# Design review: an antibody Fv against a Carboxylicivirga Rrf2 regulator

The starting design is an antibody Fv that sits against a largely helical surface of an Rrf2 family transcriptional regulator from Carboxylicivirga. All structures here are computed, and every effect on binding is a prediction drawn from them, not a measurement.

Target: MFPKKVHYGLRFLLTLSGVAEGSHLGVAEIAERENISVKFLEAIAVALRKNGLVDVRRGAGGGYSLSKSLKEITLFDVVLVLDEKIDKEIGTEGSNTERAVGRFLLSVRNDYGRLLRRTNLEKLRNYYADENERIMYYI

Starting design: VH: QVQLVQSGAEVKKPGASVKVSCKAFGYTFTSDVMHWVRQAPGQGLEWVGWIIIEIDNTNYAQKFQGRVTMTRDTSISTAYMELSRLRSDDTAVYYCARDLGVDGDYDGMAYWGQGTMVTVSS VL: DIQMTQSPSSVSASVGDRVTIACRASQSVNDQLNWYQQRPGKAPQLLIYAASSLHSGVPSRFSGSGSGTDFTLTINSLQPEDFATYYCQQDKRAPETFGGGTKLEIK

Here is the predicted structure of the unmutated complex.
């Protein structure tokens, strides 16, 4: 359902949300922490930056930061950037059966899109906070 | 010694498709954003879209959505742009251009292919 | 989409002149504004990136300034090879739109 790019993109955004306002994180630092290829994560960061979800600071001491709060980022925003298939054309032409199947699948895809749009990434931060409480309890 | 070499000129009829190739030399192909930019005769530059090579991520300008597909073959360091359902106003020179991000630094489109003339006439 | 507006659309000048070309973005692009030179029949060439940084091999008579929405390319002491068309382009957000171009002609 969600490709690796989306999963890593969400981990990238979540990690950035944990830094002080005005601070930045380098991709290499995040990649080591999250055990993700630096090259692959850098490419994901570029996609997110050029689509307005993160900002970059150039030079020494630079890196990435969120462009807006996790409350302002929907799961749809991330999926649209990193999984272009969400916007892929669904054919609704041909025989009566082809048209019926096409319209049925389009209806389901539209419902899925609405779910993604009402899910913001603050919910992800809440899951992360819950996991941290669970770990503290059992340690 | 960075070089982008594009496929040759094409003449097409309306309704056909064209696929332009862009072969990269002298650098590590997979660290790029490859842009496609077109220019109609006597007109300005128009951004068509990009492909982020490492992750196969694409973004297309709205007017090309549904008609353009950008792909790559990393084994031969080649990017492709395919434009379908061609019309006479698609007549243009199509360029590939490389945008390199390194440690948060971006150089703009520093390297351009030579251009591929696509002529659409009835 | 971020719209890029260049002015003037054309300018006539003599060798040795100082020329200024303006570019305005419909919303802030911070410093993510690039300038390109295109000679007739040739591919564009990068001149300036990040609003003011000179690309390798570009003569120092070219300079860029501005941030946010208003940007300027300045050419000091025009040379014969500088008669070309100039484009600004933002790379902050897809689509990475270009300005309409400014044609620099010999007077």
């Amino acid at each position: 359902m969600f490709p690796k790019k989306v999963h890593y993109g969400l981990r990238f955004l979540l990690t950035l949300s944990g830094v002080a306002e005005g601070s930045h994180l380098g991709v290499a630092e995040i990649a080591e922490r999250e055990n993700i290829s630096v090259k692959f994560l850098e490419a994901i960061a570029v996609a997110l930056r050029k689509n307005g979800l993160v900002d970059v600071r150039r030079g020494a001491g630079g890196g990435y930061s969120l462009s807006k709060s996790l409350k302002e980022i929907t799961l749809f925003d991330v999926v649209l950037v990193l999984d272009e298939k969400i916007d892929k054309e669904i054919g609704t032409e041909g025989s009566n059966t082809e048209r019926a199947v096409g319209r049925f699948l389009l209806s389901v895809r539209n419902d899925y899109g609405r779910l993604l749009r009402r899910t913001n990434l603050e919910k992800l931060r809440n899951y992360y906070a819950d996991e941290n409480e669970r770990i503290m309890y059992y340690i | 010694q960075v070089q982008l070499v594009q496929s040759g000129a094409e003449v097409k009829k309306p309704g056909a498709s064209v696929k332009v190739s862009c072969k990269a030399f002298g650098y590590t192909f997979t660290s790029d954003v490859m842009h496609w930019v077109r220019q109609a005769p006597g007109q300005g530059l128009e951004w068509v879209g990009w492909i982020i090579i490492e992750i196969d991520n694409t973004n297309y300008a709205q007017k090309f959505q549904g008609r353009v597909t950008m792909t790559r073959d990393t084994s031969i360091s080649t990017a492709y742009m395919e434009l379908s359902r061609l019309r006479s106003d698609d007549t243009a020179v199509y360029y590939c251009a490389r945008d390199l991000g390194v440690d948060g630094d971006y150089d703009g489109m520093a390297y351009w292919g030579q251009g591929t003339m696509v002529t659409v006439s009835s | 989409d971020i719209q890029m507006t260049q002015s003037p659309s054309s300018v006539s000048a003599s060798v040795g002149d100082r020329v200024t070309i303006a570019c305005r973005a419909s919303q802030s692009v911070n410093d993510q504004l690039n300038w390109y030179q295109q000679r007739p029949g040739k591919a564009p060439q990068l001149l300036i990136y990040a609003a003011s940084s000179l690309h390798s091999g570009v003569p120092s008579r070219f300079s860029g300034s501005g941030s946010g929405t208003d940007f300027t390319l300045t050419i000091n002491s025009l040379q014969p090879e500088d008669f070309a068309t100039y484009y600004c382009q933002q790379d902050k957000r897809a689509p990475e739109t270009f300005g309409g171009g400014t044609k620099l002609e010999i007077k």

Numbering is sequential along each chain and follows no antibody scheme.

CDR-H2 supplies much of the starting interface. VH Ile52, Glu54 and Ile55 lie along the target helix spanning Lys39 to Ala47, while VH Asn57 and Thr58 hydrogen-bond to target Glu84. Target Lys50 rests against VH Trp50 and forms salt bridges with VH Asp99 and VL Glu96. VH Thr30 hydrogen-bonds to target Lys39, and VH Tyr106 meets target Val46, Arg49 and Arg58.

## CDR-H1 and CDR-H3 near the basic residues

With VH Ser31Asp and VH Asp105Leu, affinity for the target is predicted to increase. Ser31 only grazes target Lys39, whereas Asp31 forms a salt bridge with it. Position 105 stays in light contact, moving from target Arg58 and Gly59 to Arg49 and Arg58, and VL Asp31 gains a salt bridge with target Arg58. Better charge pairing is a plausible cause, though neither swap can be credited alone. Both enter the baseline, the best design so far.

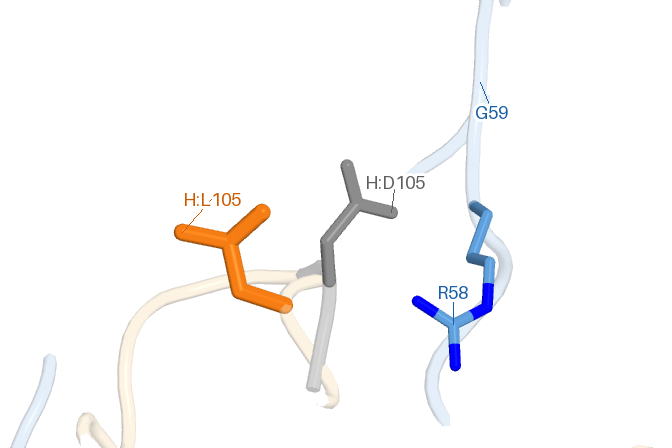
VH Asp105Leu is shown with the old side chain in gray, the new one in orange, and target Arg58 and Gly59 in blue. Throughout, dashed lines are the polar contacts of just the one model drawn; the text counts only contacts that most of the models share.

The VH Asp107Ile mutant seems, in the model, to bind less strongly than the baseline. Neither side chain keeps a steady contact with the target, so the contacts do not explain the loss. Asp107 stays.

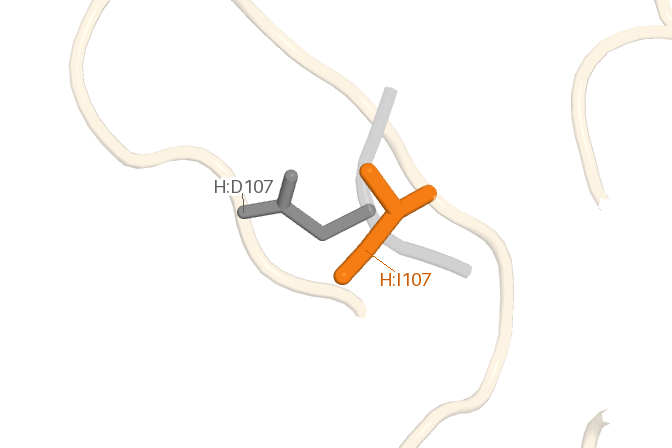
VH Asp107Ile is shown, with no target residue near enough to draw.

## CDR-H2 and its neighbors on the helical face

If VH Ile55Met and VH Asn59Lys go ahead, the baseline is expected to be the better binder by far. Ile55 nestles against target Lys5, Phe40, Ala43 and Ile44, and its backbone hydrogen-bonds to Lys5. Asn59 hydrogen-bonds to target Asn51. The mutant cannot be placed reliably on the target, so its contacts are unknown and either swap could be responsible. Neither is kept.

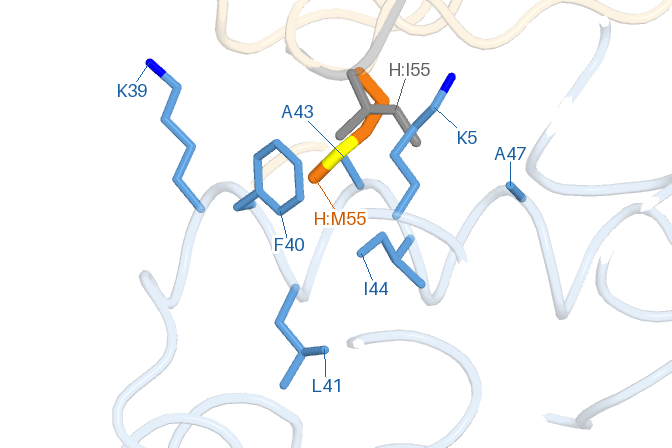
VH Ile55Met is laid onto the earlier design's pose, beside target Lys5, Lys39, Phe40, Leu41, Ala43, Ile44 and Ala47.

Under VH Ile55Glu alone, the interface is predicted to become far weaker. Again no dependable pose emerges, but here a single swap accounts for the loss. A carboxylate is costly to remove from water and probably suits the nonpolar patch of target Phe40, Ala43 and Ile44 poorly. Ile55 stays.

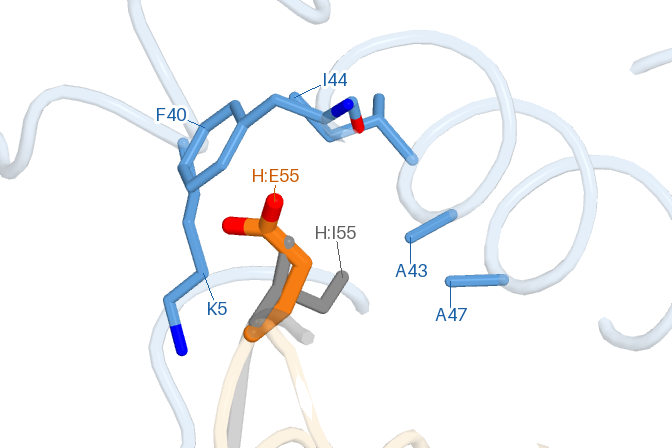
VH Ile55Glu is overlaid on the earlier pose, with target Lys5, Phe40, Ala43, Ile44 and Ala47.

The model suggests that combining VH Ile55Glu, VH Tyr106Trp and VL Ala94Trp leaves affinity far lower than before. In the baseline, Tyr106 lies against target Arg49, Val56 and Arg58, and Ala94 shares a backbone hydrogen bond with target Lys50. The mutant's binding position is uncertain. Since Ile55Glu causes a large loss by itself, all we learn about the tryptophans is that they do not rescue it. None of these swaps is kept.

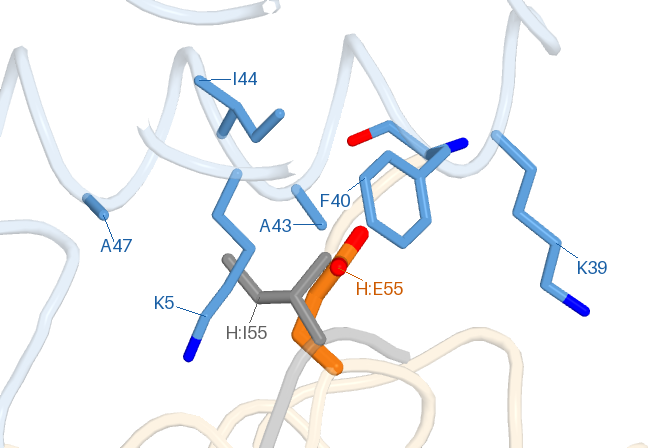
VH Ile55Glu from the combined mutant is laid onto the earlier pose, near target Lys5, Lys39, Phe40, Ala43, Ile44 and Ala47.

With VH Gly101Phe, predicted affinity rises. Glycine has no lasting target contact, while the phenyl ring rests on target Glu42. The backbone of VH Tyr106 also gains a hydrogen bond to target Arg49, and VL Ala50 comes against target Arg58. The ring probably fills unused space, and replacing a flexible glycine may steady CDR-H3. Phe101 joins the baseline.

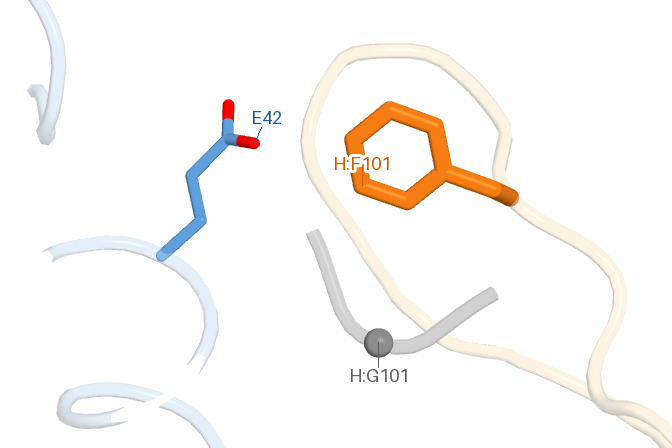
VH Gly101Phe appears beside target Glu42, with the old binder laid onto the new pose.

The VH Asn57Leu mutant appears, as modeled, to bind far less strongly than the baseline. Asn57 hydrogen-bonds to target Glu84 and the backbone of target Val81. Leucine is similar in size but can only lean on target Leu82 and Glu84. Backbone hydrogen bonds from VH Asp56 to target Lys5 and from VL Asp91 to target Lys50 also disappear, although VH Asp99 gains a salt bridge with that Lys50. The site seems to need the polar amide, and Asn57 stays.

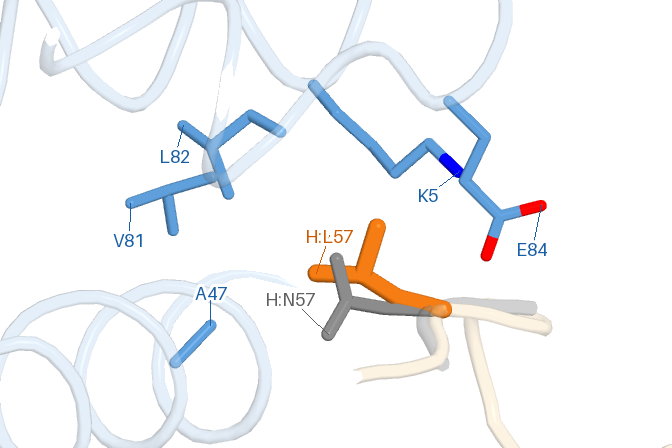
VH Asn57Leu is shown among target Lys5, Ala47, Val81, Leu82 and Glu84.

If VH Glu54Met is made, the baseline is predicted to be outperformed. Both side chains lie on target Lys39, Phe40 and Ala43, so the contacts alone do not explain the gain. Methionine may cover this largely nonpolar surface without the cost of partly burying a charge. Met54 is carried forward.

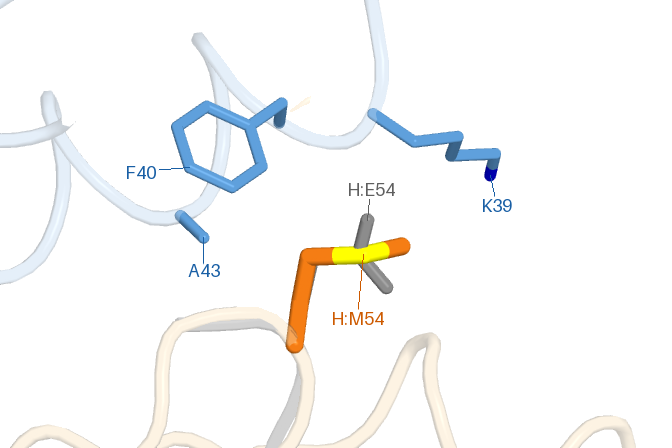
VH Glu54Met is shown against target Lys39, Phe40 and Ala43.

## CDR-H3 and nearby loops across helix and strand

Under VH Leu105Asp, VL Gln32Asn and VL Ala94Ile, the modeled interface becomes weaker. Leu105 by now lies against target Val56, Arg58 and Tyr64, and aspartate holds no steady contact in its place. Gln32 only brushes target Arg49 and Val56, whereas Asn32 hydrogen-bonds to Arg49 and Arg58. Ile94 keeps the backbone bond to target Lys50 and adds packing there and on target Asn51.

Despite some further contacts gained elsewhere, VH Asn59 loses its bond to target Asn51, and VH Asp107 loses a salt bridge it has acquired with target Arg58. The losses apparently outweigh the gains, and the baseline stands.

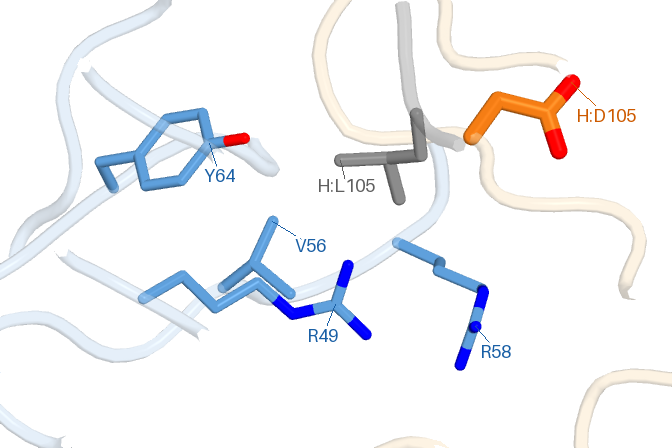
VH Leu105Asp is shown with target Arg49, Val56, Arg58 and Tyr64.

The model suggests that VH Phe101His leaves affinity about where it was. Histidine hydrogen-bonds to target Glu42 where phenylalanine packs against it, so either kind of ring contact seems to serve. Phe101 remains.

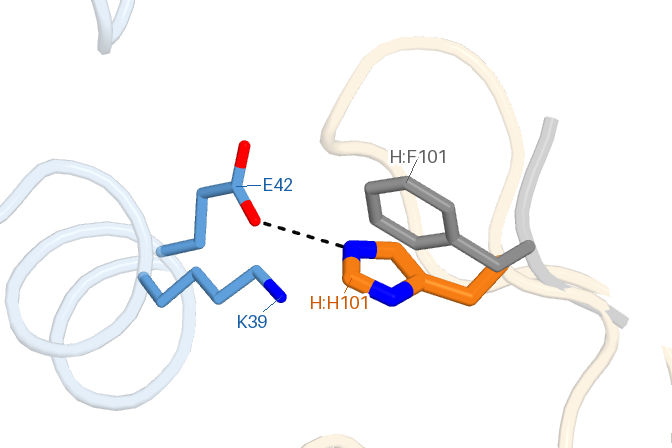
VH Phe101His is shown beside target Lys39 and Glu42.

With VH Leu105Asp and VL Gln32Asn, and VL Ala94 left intact, affinity is expected to decrease. Asp105 trades leucine's packing for a hydrogen bond to the backbone of target Gly59, and Asn32 bonds to target Arg58. VH Tyr106 gains packing on target Arg49, but VH Asp107 again loses its bridge to Arg58. The decline therefore does not require Ala94Ile. Lost leucine packing is a plausible cause, though the two swaps are not separated. Both are dropped.

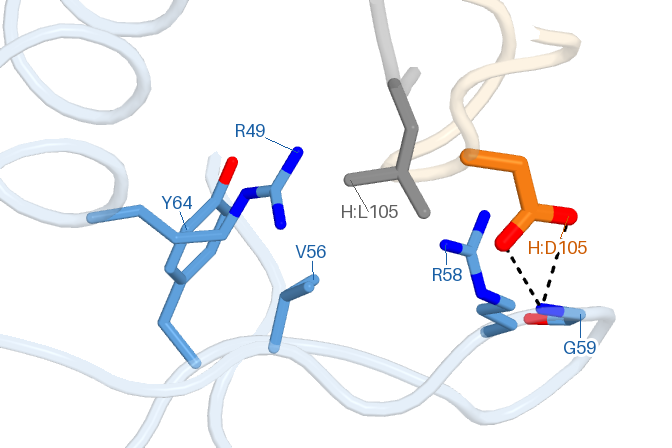
VH Leu105Asp is shown with target Arg49, Val56, Arg58, Gly59 and Tyr64.

The mutant carrying VH Met54Phe and VH Gly104Gln seems, by prediction, to bind less strongly than the baseline. Phe54 keeps target Lys39 and Phe40 but loses Ala43. Gly104 skims target Glu42, and glutamine adds only glancing contact with target Val27, Ala28 and Tyr64. New packing of VH Val33 on target Val46 and VH Trp50 on target Ala47 does not compensate. A rigid ring may follow the helix less well than methionine, or CDR-H3 may need its glycine. Neither swap is kept.

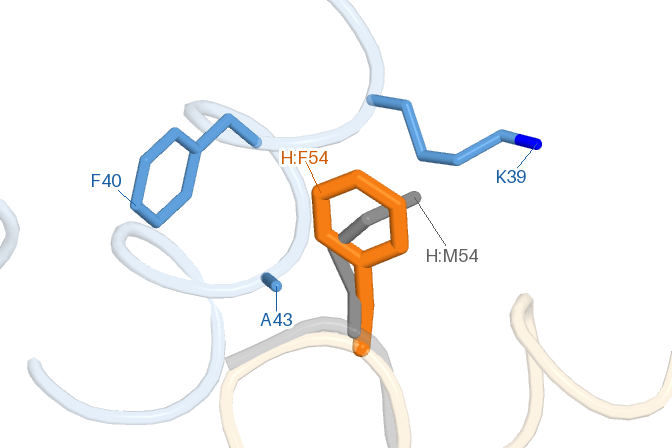
VH Met54Phe is shown against target Lys39, Phe40 and Ala43.

If VH Leu105Asp, VH Asp107Ile and VL Gln32Asn go ahead, the baseline is predicted to remain the better binder. This time Asp105 lies against target Val56 and Arg58 and forms salt bridges with Arg49 and Arg58, while Asn32 hydrogen-bonds to both arginines. However, Ile107 gives up aspartate's bridges to those same arginines, and position 105 no longer reaches target Tyr64. Moving the charge along the loop may fail to repay these losses, even with added bonds from VH Asp99 and Tyr106. The baseline is unchanged.

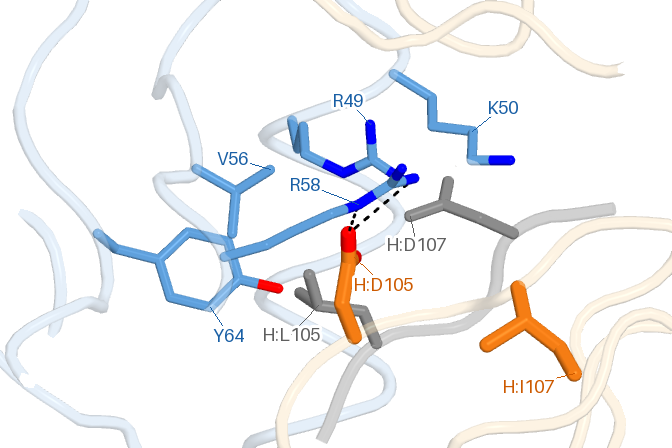
VH Leu105Asp and VH Asp107Ile are shown with target Arg49, Lys50, Val56, Arg58 and Tyr64.

Under VH Asp31Asn and VH Phe101Pro, the interface is expected to weaken. Neutral Asn31 loses the salt bridge to target Lys39 and only grazes it, while proline gives up the ring's contact with target Glu42 and may distort the loop. Each swap removes an interaction, so their shares of the loss are unknown. Both are set aside.

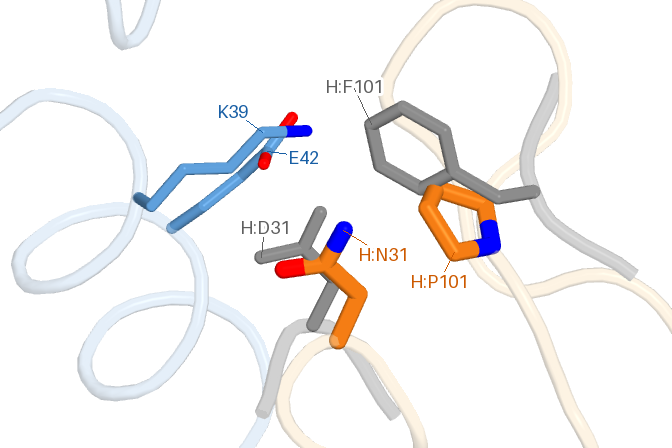
VH Asp31Asn and VH Phe101Pro are shown with target Lys39 and Glu42.

## The VL side of the interface

The model suggests that VH Asp31Ser, VH Asp107Glu and VL Gln32Phe together leave affinity higher than before. Phe32 settles against target Val56 and Arg58, where glutamine makes only slight contact with Arg49 and Val56. Glu107 keeps the salt bridge to target Arg58 but not to Arg49, and the restored Ser31 gives up the bridge to target Lys39. Elsewhere, VH Thr58 gains a hydrogen bond to target Glu84, and target Lys50 exchanges its bond to the VL Asp91 backbone for a salt bridge with VH Asp99.

The aromatic packing may drive the gain, but no mutant isolates it. All three swaps enter the baseline.

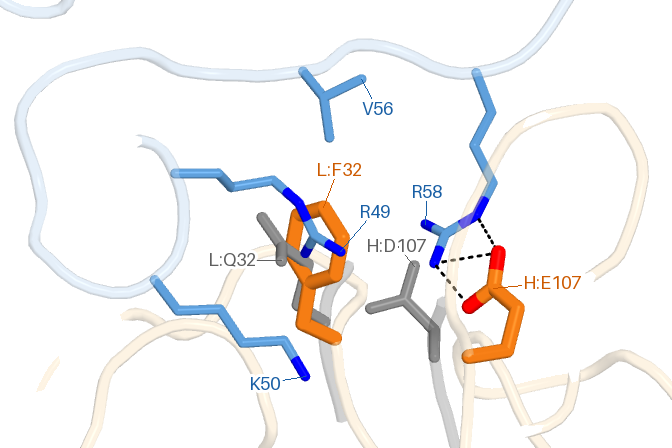
VL Gln32Phe and VH Asp107Glu are shown with target Arg49, Lys50, Val56 and Arg58.

With VL Arg93Tyr, predicted affinity stays roughly put. Arg93 hydrogen-bonds to the backbone of target Arg49, lies on target Gly52 and forms a salt bridge with target Asp55. Tyrosine keeps only the Gly52 contact, and VH Leu105 loses touch with target Tyr64. The contacts do not explain why this costs so little. Arg93 is retained.

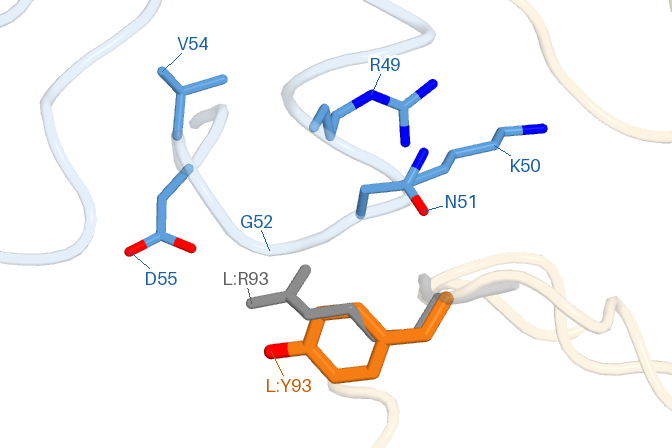
VL Arg93Tyr is shown among target Arg49, Lys50, Asn51, Gly52, Val54 and Asp55.

## The whole interface

The best design carries VH Glu54Met, Gly101Phe, Asp105Leu and Asp107Glu, together with VL Gln32Phe. It is predicted to bind far better than the starting design, and its interface is modeled with confidence.

Final design: VH: QVQLVQSGAEVKKPGASVKVSCKAFGYTFTSDVMHWVRQAPGQGLEWVGWIIIMIDNTNYAQKFQGRVTMTRDTSISTAYMELSRLRSDDTAVYYCARDLFVDGLYEGMAYWGQGTMVTVSS VL: DIQMTQSPSSVSASVGDRVTIACRASQSVNDFLNWYQQRPGKAPQLLIYAASSLHSGVPSRFSGSGSGTDFTLTINSLQPEDFATYYCQQDKRAPETFGGGTKLEIK

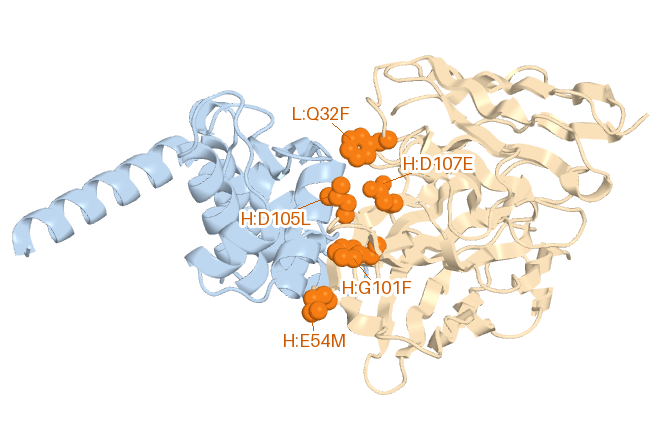
The final complex is shown with the target in pale blue, the binder in pale orange, and side chains that differ from the start as orange spheres.

On the target's helical face, the predictions favor nonpolar CDR-H2 side chains, with methionine at VH 54 and isoleucine at VH 55 over target Phe40 and Ala43. Beside them they favor the amide of VH Asn57 for target Val81 and Glu84, and phenylalanine or histidine at VH 101 for target Glu42. VH Trp50, VH Asp99 and VL Glu96 surround target Lys50 with a ring and negative charges, though no swap tests them.

Around target Val56 and Arg58, the favored combination is leucine at VH 105, an acid at VH 107 and phenylalanine at VL 32, on evidence drawn mostly from combined swaps. Salt bridges from VH 31 and VL 93 appear dispensable.

The predictions argue most clearly against glutamate at VH 55 and leucine at VH 57, and also against isoleucine at VH 107. They further disfavor VH Met55 with Lys59, VH Phe54 with Gln104, VH Asn31 with Pro101, and VH Asp105 with VL Asn32, even though that pair adds polar bonds.